# Fitting a minibinder to the Micromonospora sliding clamp

The binder covers a patch of strands, loops and a short helical stretch, where nonpolar side chains lie among charged ones. This surface belongs to the sliding clamp (beta) subunit of Micromonospora DNA polymerase III, a PCNA homolog.

Target sequence: MTAVESELRSIGELARASGLTVSALRFYDRSGVLTPARVDPVTGYRWYTGDQVDPARLVAGLRRVGMPLAGIAEALRHRHRPAEVHRLLDAHLRRLEDGLVDARRELSRIRRLIDPEETTVTTRLVLSRTDLADAVAAVRFAVGADPALPALSGVLLSIEPDGVHLFATDRHRLAVARVDASVDGPPVGALLPVDAVDELPALLDTDAVIVDVVVADRVTFSVADRTLTVTALPYDFPDYRRLLRAQVGDAPAYRIPVDGTALRAALTADGVRVCHRAHDGVAHEVVALGLDGRGELRLVDPAADGADDGLRVGVNREYLLDALDAGGDQLVLELDGPITPLAVRRADDAHAFSILMPVRL

Starting binder, a helical protein of 78 residues: SKKSDAEIDEAAEAIRERLIDEYGEEDLFFAGGYAARNKNNFVDRVMEEDPEVFEGYDKDDLKEALFRLVIKLLRELQ

Modelled complex:
């Protein structure tokens, strides 16, 4: 006797047996994650089987820890393969740990807002000189130059328990780099003014291996016998790390290996086809990216009538060149279509990348 | 779904308001673009977190609403 058809249960009975609400079970039916075995064609009542109780309890547990729906669906799909479920659980635990870091940072910011005289806690970092120099070079180009937007006129250091992210943006492109670090003290953010960022290459031009960074009421970089002390900008920088992490779930439609030198040559060639679009009162040259029949990246005609169903993504020519210069020779472009961001990543290291917002063609 | 253009536009406005509340108006284009990049996860999350706001909409309705929002942002903020 292997399996007897499980006694049918109402949605209310399954809710009580699993710890889910009826509303949650209706949601999971609508989303296709946990669907009833039978729906009465006259009344619309949802009927579940007894063998759906254990899957429903799994959903309830994953929901309780905030697993996104895609993760819940994947866990159900692989529930008989423990290694796949462990991988999903471990990834979610890491996301929760990262979220805790972000929450502590925000609460610290709120405490300072309420009580500006609260004593600043010191955070100390030790990190590679070459890694920091590389990270600064990877993001500097994206720092905003608009005096009306002073919160974008620098590089954000976002300090975590085991490293630091650098962010720079002008609202049209975003550059990100991460450096592993030994960190002592609470997570903290510091927005470095662009003038101070521009002093870092000279400071870091030495044979020393290690940089010490102390974040307190000011930020002090120490390498060999040199120091640089910086007063962070008093502006709130947008929380792009939270934005990027919260949107995880879908793989990009295209991941295209690109020779950065070859693409730069194509973008700077005589006769490169562009169209012009204005933003902030300034005209910019726009190129169109597409794929050839082999799925390789090509510049395509930005002025085509659109009779072709092929991929055509408009990007600012100068901004793409900036991302290539910062990214080096071996790159991967990630994109989905003409209205979503394009990512430019180093092929050998995912810790530094740029995001370009598309431009209409 | 059989939602009218007006109903989809209402959902798009609700998504706009949510993104503004979550990330700020000045970052709306980045937030919308990245939501569209990860549309399945985004739609699932907002349906679970705001069930009354999106009552009667299915996932395809919200993906269409998100698509319309991002196209509008692309045209207006470029």
């Amino acid at each position: 006797m292997t399996a007897v058809e499980s006694e049918l249960r109402s949605i209310g009975e399954l809710a009580r047996a699993s710890g889910l609400t009826v509303s949650a079970l209706r949601f999971y039916d609508r989303s296709g994650v946990l669907t009833p075995a039978r729906v009465d064609p006259v009344t619309g009542y949802r009927w579940y089987t007894g063998d759906q109780v254990d899957p429903a309890r799994l959903v309830a547990g994953l929901r309780r820890v905030g697993m996104p729906l895609a993760g819940i669906a994947e866990a159900l799909r692989h529930r008989h393969r423990p290694a796949e479920v462990h991988r999903l659980l471990d990834a979610h635990l890491r996301r929760l740990e990262d979220g805790l870091v972000d929450a502590r940072r925000e609460l610290s910011r709120i405490r300072r807002l309420i009580d500006p005289e609260e004593t600043t806690v010191t955070t100390r970092l030790v990190l590679s000189r070459t890694d920091l120099a590389d990270a600064v070079a990877a993001v500097r180009f994206a720092v905003g130059a608009d005096p009306a937007l002073p919160a974008l006129s620098g590089v954000l250091l976002s300090i975590e328990p085991d490293g630091v992210h650098l962010f720079a943006t002008d609202r049209h492109r975003l550059a990100v780099a991460r450096v592993d670090a030994s960190v002592d003290g609470p997570p903290v953010g510091a927005l470095l003014p662009v003038d101070a960022v521009d002093e870092l290459p000279a400071l870091l031009d030495t044979d020393a291996v290690i940089v010490d960074v102390v974040v307190a009421d000011r930020v002090t970089f120490s390498v060999a016998d040199r120091t640089l002390t910086v007063t962070a900008l008093p502006y709130d920088f947008p929380d792009y790390r939270r934005l990027l992490r919260a949107q995880v779930g879908d793989a990009p439609a295209y991941r295209i290996p690109v020779d950065g030198t070859a693409l730069r040559a194509a973008l700077t060639a005589d006769g490169v086809r562009v169209c012009h679009r204005a933003h902030d009162g300034v005209a910019h040259e726009v190129v169109a990216l597409g794929l050839d029949g082999r799925g390789e990246l090509r510049l395509v005609d930005p002025a085509a009538d659109g009779a072709d169903d092929g991929l055509r993504v408009g990007v600012n020519r100068e901004y793409l060149l900036d991302a290539l210069d910062a990214g080096g020779d071996q790159l991967v472009l990630e994109l989905d279509g003409p209205i979503t961001p394009l990512a430019v990543r180093r092929a050998d290291d995912a810790h530094a990348f740029s995001i370009l917002m598309p431009v209409r063609l | 779904s059989k939602k009218s253009d007006a109903e989809i536009d209402e959902a798009a406005e609700a998504i706009r308001e949510r993104l503004i509340d979550e990330y700020g108006e000045e970052d709306l284009f980045f937030a919308g673009g990245y939501a569209a990049r990860n549309k399945n996860n985004f739609v699932d999350r907002v349906m679970e977190e705001d069930p009354e706001v999106f009552e009667g909409y299915d996932k395809d309705d919200l993906k269409e609403a998100l698509f319309r929002l991002v196209i509008k942002l692309l045209r207006e903020l470029q």

All structures and binding changes described here come from computer prediction, with no laboratory measurement. Each replacement is made in the binder and judged against the running best, initially the starting design.

## Trial 1

What does p.Arg37Lys do in helix 2?

Result: It is predicted to be harmful. Arg37 forms a salt bridge with target Asp336, hydrogen-bonds to the Asp250 backbone and touches Pro252 and Thr340. The lysine variant has no reliable placement, suggesting that positive charge cannot replace arginine's reach and hydrogen bonding.

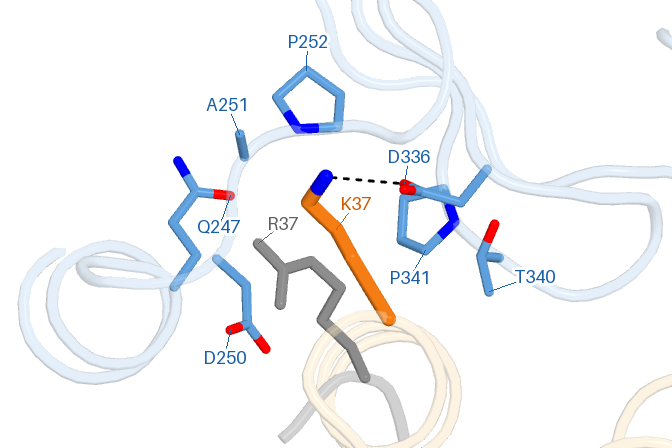
The p.Arg37Lys site near target Asp250 and Asp336, with the old side chain gray, the new one orange and target residues blue. These views use one predicted model apiece and draw its polar contacts as dashes; the text follows the consensus of the predictions, so the two can differ.

## Trial 2

How does p.Gln78Tyr fare at the binder's C-terminus?

Result: By the model, this variant is less likely to bind. Gln78 hydrogen-bonds to the backbone of target Pro358 and rests against Val359. Tyrosine leaves the pose uncertain, perhaps because its ring cannot reproduce that bond.

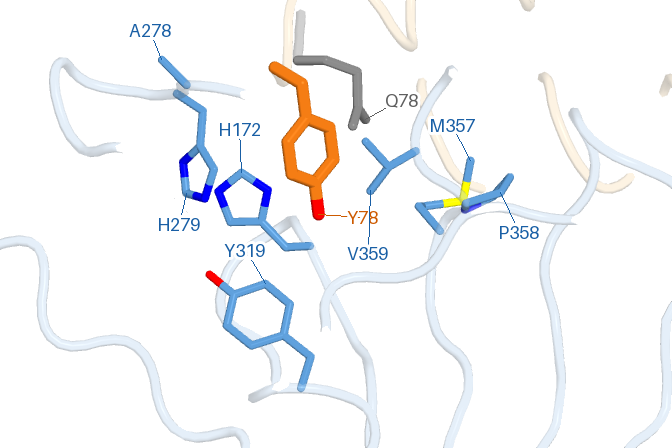
The p.Gln78Tyr site with target Pro358 and Val359.

## Trial 3

What follows from p.Asn38Tyr + p.Arg45Tyr?

Result: The pair is predicted to be harmful. The binder's loop residue Asn38 touches target Gln247, while Arg45 in binder helix 3 has no consistent partner. The variant's placement is unclear, and neither tyrosine can be blamed individually.

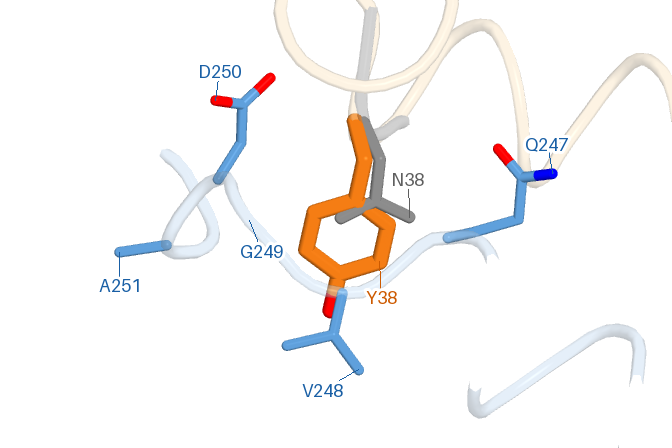
The p.Asn38Tyr replacement overlaid on the earlier pose, near target Gln247 and Asp250.

## Trial 4

What happens with p.Phe30Glu + p.Ile71Arg?

Result: Binding becomes far less likely, by the model. Phe30 in helix 2 sits among target Arg171, His172, Arg173, Leu174, Tyr240 and Met357; Ile71 in helix 4 meets target Ile339. No dependable pose remains, plausibly because burying charge is costly.

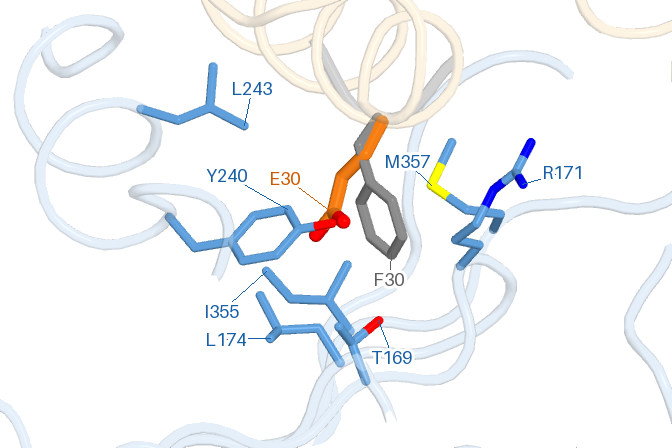
The p.Phe30Glu replacement overlaid on the earlier pose, near target Leu174 and Met357.

## Trial 5

How does p.Lys59Tyr + p.Leu74Asn fare in helix 4?

Result: The predicted effect is harmful. Lys59 makes no lasting contact, whereas Leu74 lies against target Pro358, Val359 and Arg360. Losing that nonpolar packing could explain the variant's uncertain pose, though the replacements are not separated.

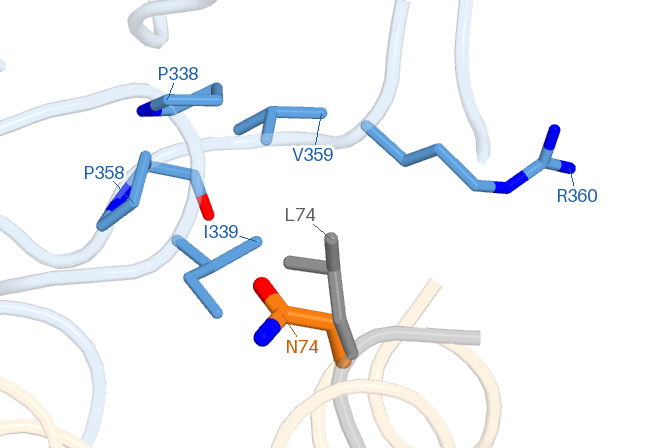
The p.Leu74Asn site with target Pro358, Val359 and Arg360.

## Trial 6

What does p.Phe30Glu do alone?

Result: It is predicted to be very harmful. Even with binder Ile71 intact, the complex has no reliable arrangement. The pocket lined by target Leu174, Tyr240 and Met357 appears to suit a ring better than a carboxylate, despite the nearby arginines.

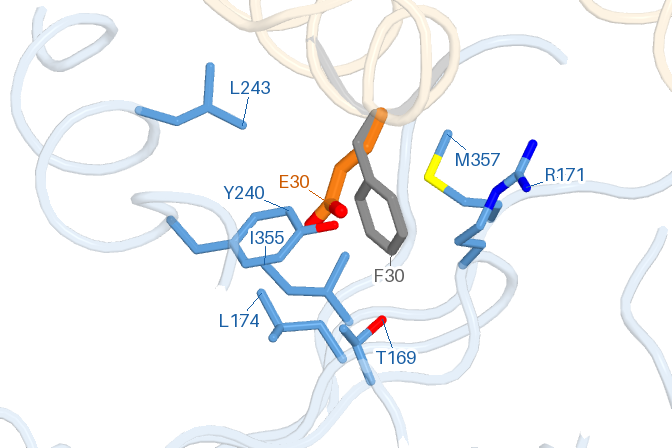
The lone p.Phe30Glu replacement overlaid on the earlier pose, near target Arg171 and Tyr240.

## Trial 7

How does the uncharged p.Phe30Gln compare with the running best?

Result: The model makes it far less likely to bind. Glutamine also yields no convincing pose, so negative charge is probably not the whole problem. Losing phenylalanine's packing in the pocket could explain both cases.

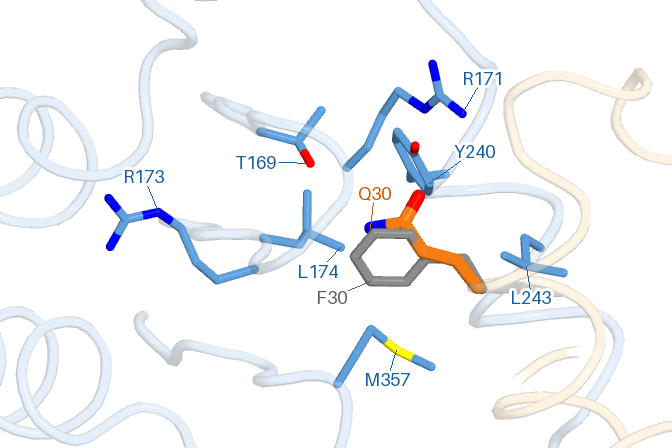
The p.Phe30Gln replacement overlaid on the earlier pose, near target Leu174 and Tyr240.

## Trial 8

What comes of p.Ala36Asp in helix 2?

Result: A strongly harmful effect is predicted. Ala36 only grazes target Thr340, yet aspartate leaves the binder without a clear placement. A short, charged side chain may be poorly hydrated here or may weaken the helix.

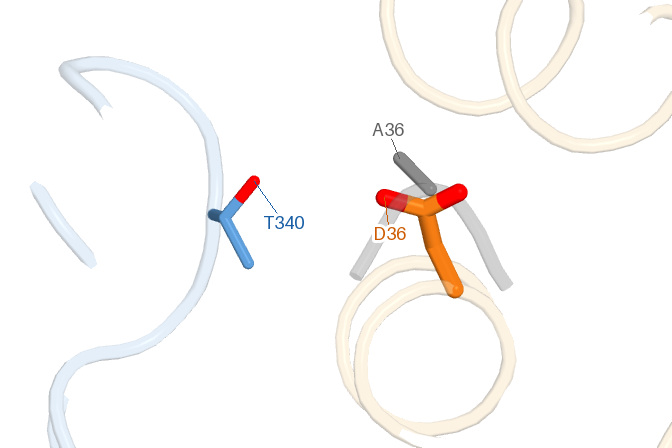
The p.Ala36Asp site with target Thr340.

## Trial 9

What does p.Tyr34Met do in helix 2?

Result: It is predicted to be helpful and enters the running best. Tyr34 touches target Leu244 and Gln247; methionine keeps Gln247 and reaches Pro341 and Ile355. Its flexible chain may fit this nonpolar surface better. Meanwhile, binder Phe29 gains target Pro358, and binder Phe30 loses target Arg171, His172 and Arg173.

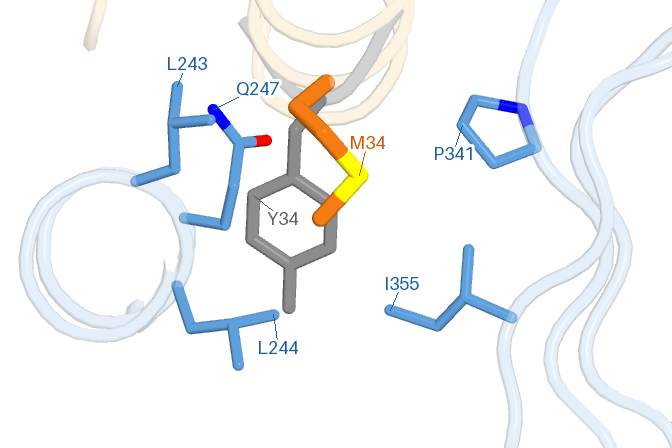
The p.Tyr34Met site with target Leu244, Gln247, Pro341 and Ile355.

## Trial 10

With Met34 in place, how does p.Arg37Asn fare?

Result: This variant is far less likely to bind, by the model. Arg37 now forms salt bridges with target Glu334 and Asp336, and asparagine gives no trustworthy pose. Taken with lysine, this suggests that arginine's length and guanidinium group both matter.

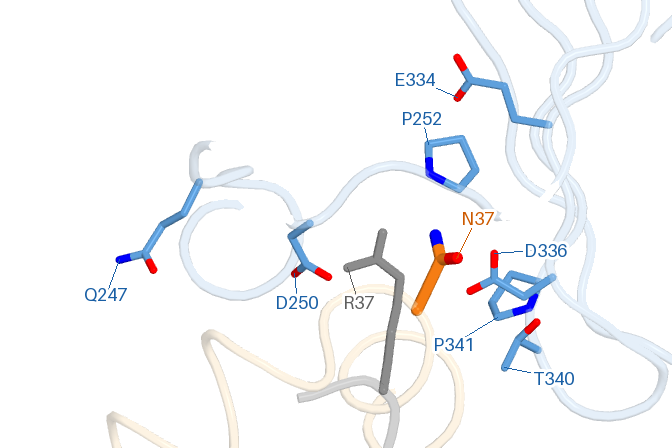
The p.Arg37Asn site with target Glu334 and Asp336.

## Trial 11

What follows from p.Tyr23Gly + p.Asp44His, in helices 1 and 3?

Result: Together they are predicted to be harmful. Glycine loses Tyr23's packing against target Arg242 and Leu243, while position 44 trades target Leu69 for Gln247. The binder shifts, and its Arg37 loses target Asp336 and approaches the like-charged Arg345. Either replacement could be responsible.

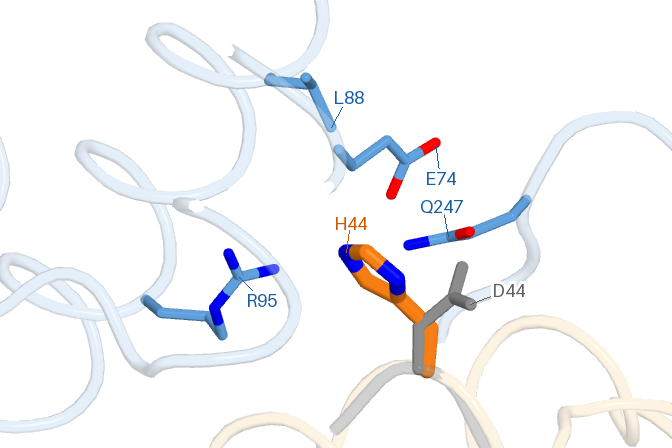
The p.Asp44His site near target Arg95 and Gln247, with the old binder overlaid on the new pose.

## Trial 12

What does p.Ala35Gly do in helix 2?

Result: By the model, binding is far less likely. Ala35 has no persistent target partner, so contacts do not explain why the pose becomes uncertain. Glycine may destabilize the helix.

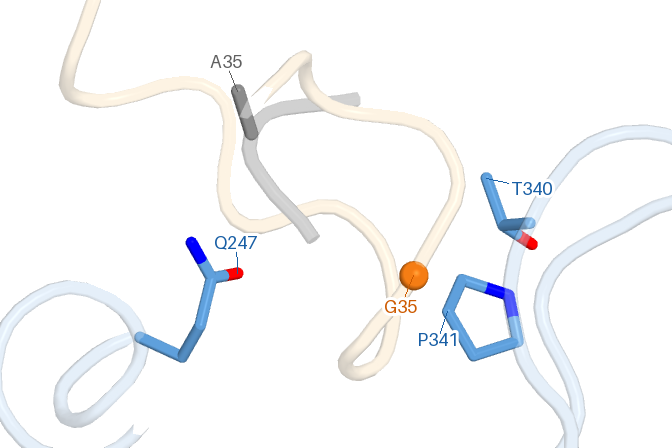
The p.Ala35Gly replacement overlaid on the earlier pose, near target Gln247, Thr340 and Pro341.

## Trial 13

How does p.Leu74Ile fare?

Result: It is predicted to be harmless but brings no gain, so Leu74 stays. Isoleucine keeps target Arg360 and exchanges Pro358 and Val359 for Ile339. This site seems to tolerate a different nonpolar shape.

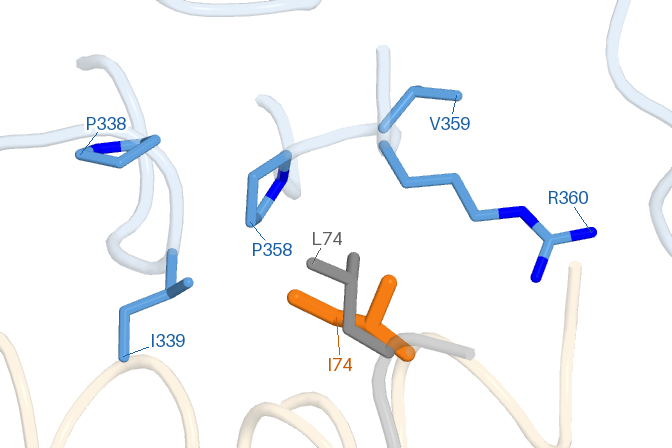
The p.Leu74Ile site with target Ile339, Pro358 and Arg360.

## Trial 14

What happens with p.Phe29Leu + p.Phe67Arg, in helices 2 and 4?

Result: The variant is far more likely to bind, by the model, and becomes the running best. Leu29 retains target Met357 but loses Pro358, and Arg67 only brushes target Ile339, where phenylalanine packs. The binder shifts: its Tyr23 gains target Pro238 and a hydrogen bond to the Asp239 backbone, while salt bridges to target Arg171 and Asp336 disappear. Removing aromatic bulk may allow better seating, but neither replacement earns the credit alone.

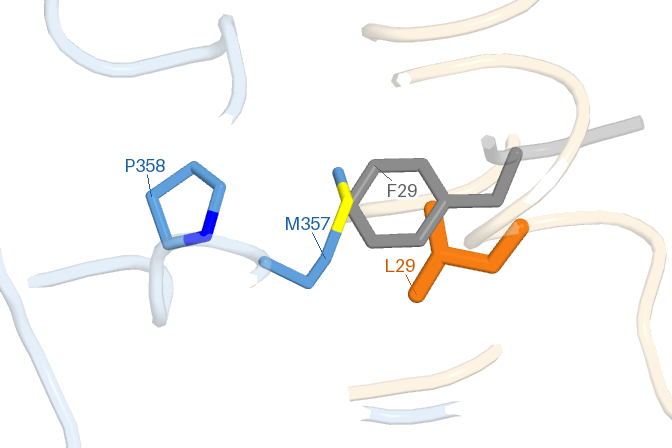
The p.Phe29Leu site with target Met357 and Pro358.

## Trial 15

What comes of p.Ala36Tyr?

Result: Predicted to be helpful, it joins the running best. Ala36 has no regular contact in this pose, whereas tyrosine reaches target Ile339. The ring probably supplies nonpolar packing that neither alanine nor aspartate offers.

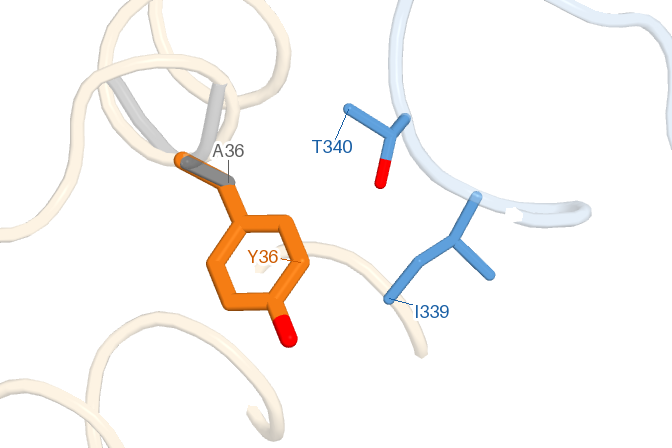
The p.Ala36Tyr site with target Ile339 and Thr340.

## Trial 16

What does p.Phe30Trp do?

Result: It is predicted to be very harmful. In the running best, Phe30 again touches all its original partners. Tryptophan keeps most, adding target Ile355 and a hydrogen bond to the Arg171 backbone, but loses Tyr240. The binder moves, and its Tyr23 loses target Asp239. The larger ring seemingly fits at the expense of neighboring contacts.

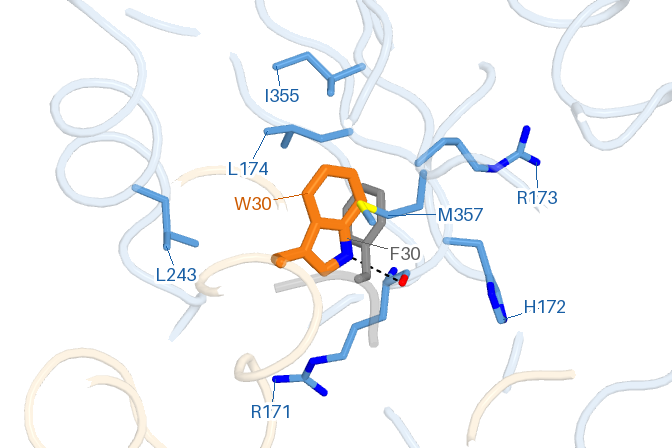
The p.Phe30Trp site with target Arg171, Leu174, Ile355 and Met357.

## What the target favors

The best design overall carries p.Phe29Leu + p.Tyr34Met + p.Ala36Tyr + p.Phe67Arg. Its interface is confidently modelled, and it is predicted to be far more likely to bind than the start.

Final sequence: SKKSDAEIDEAAEAIRERLIDEYGEEDLLFAGGMAYRNKNNFVDRVMEEDPEVFEGYDKDDLKEALRRLVIKLLRELQ

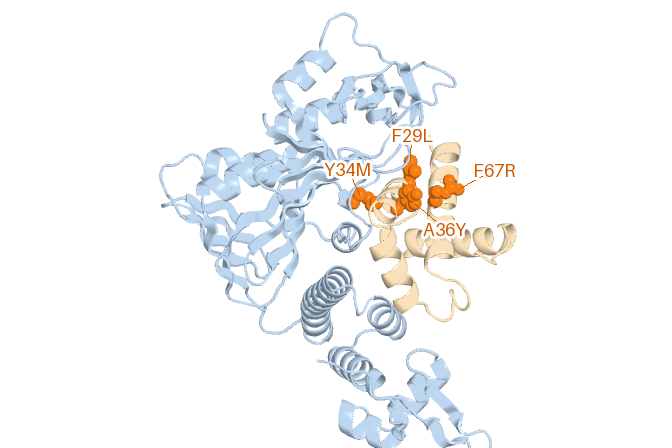
The final complex, with the target pale blue, the binder pale orange and side chains that differ from the start as orange spheres.

The predictions favor an interface centered on binder helix 2. Position 30 prefers phenylalanine in the pocket around target Leu174, Tyr240 and Met357, and position 37 prefers arginine beside target Glu334. Flexible, nonpolar Met34 suits target Leu243, Leu244 and Ile355, while aromatic Tyr36 suits target Ile339. Elsewhere in the binder, the model favors Leu29 and Arg67 as a pair, leucine or isoleucine at 74, and glutamine at 78 for bonding to the target backbone.

The predictions argue against polar or oversized side chains at binder position 30, glycine at 35, aspartate at 36, lysine or asparagine at 37, and tyrosine at 78.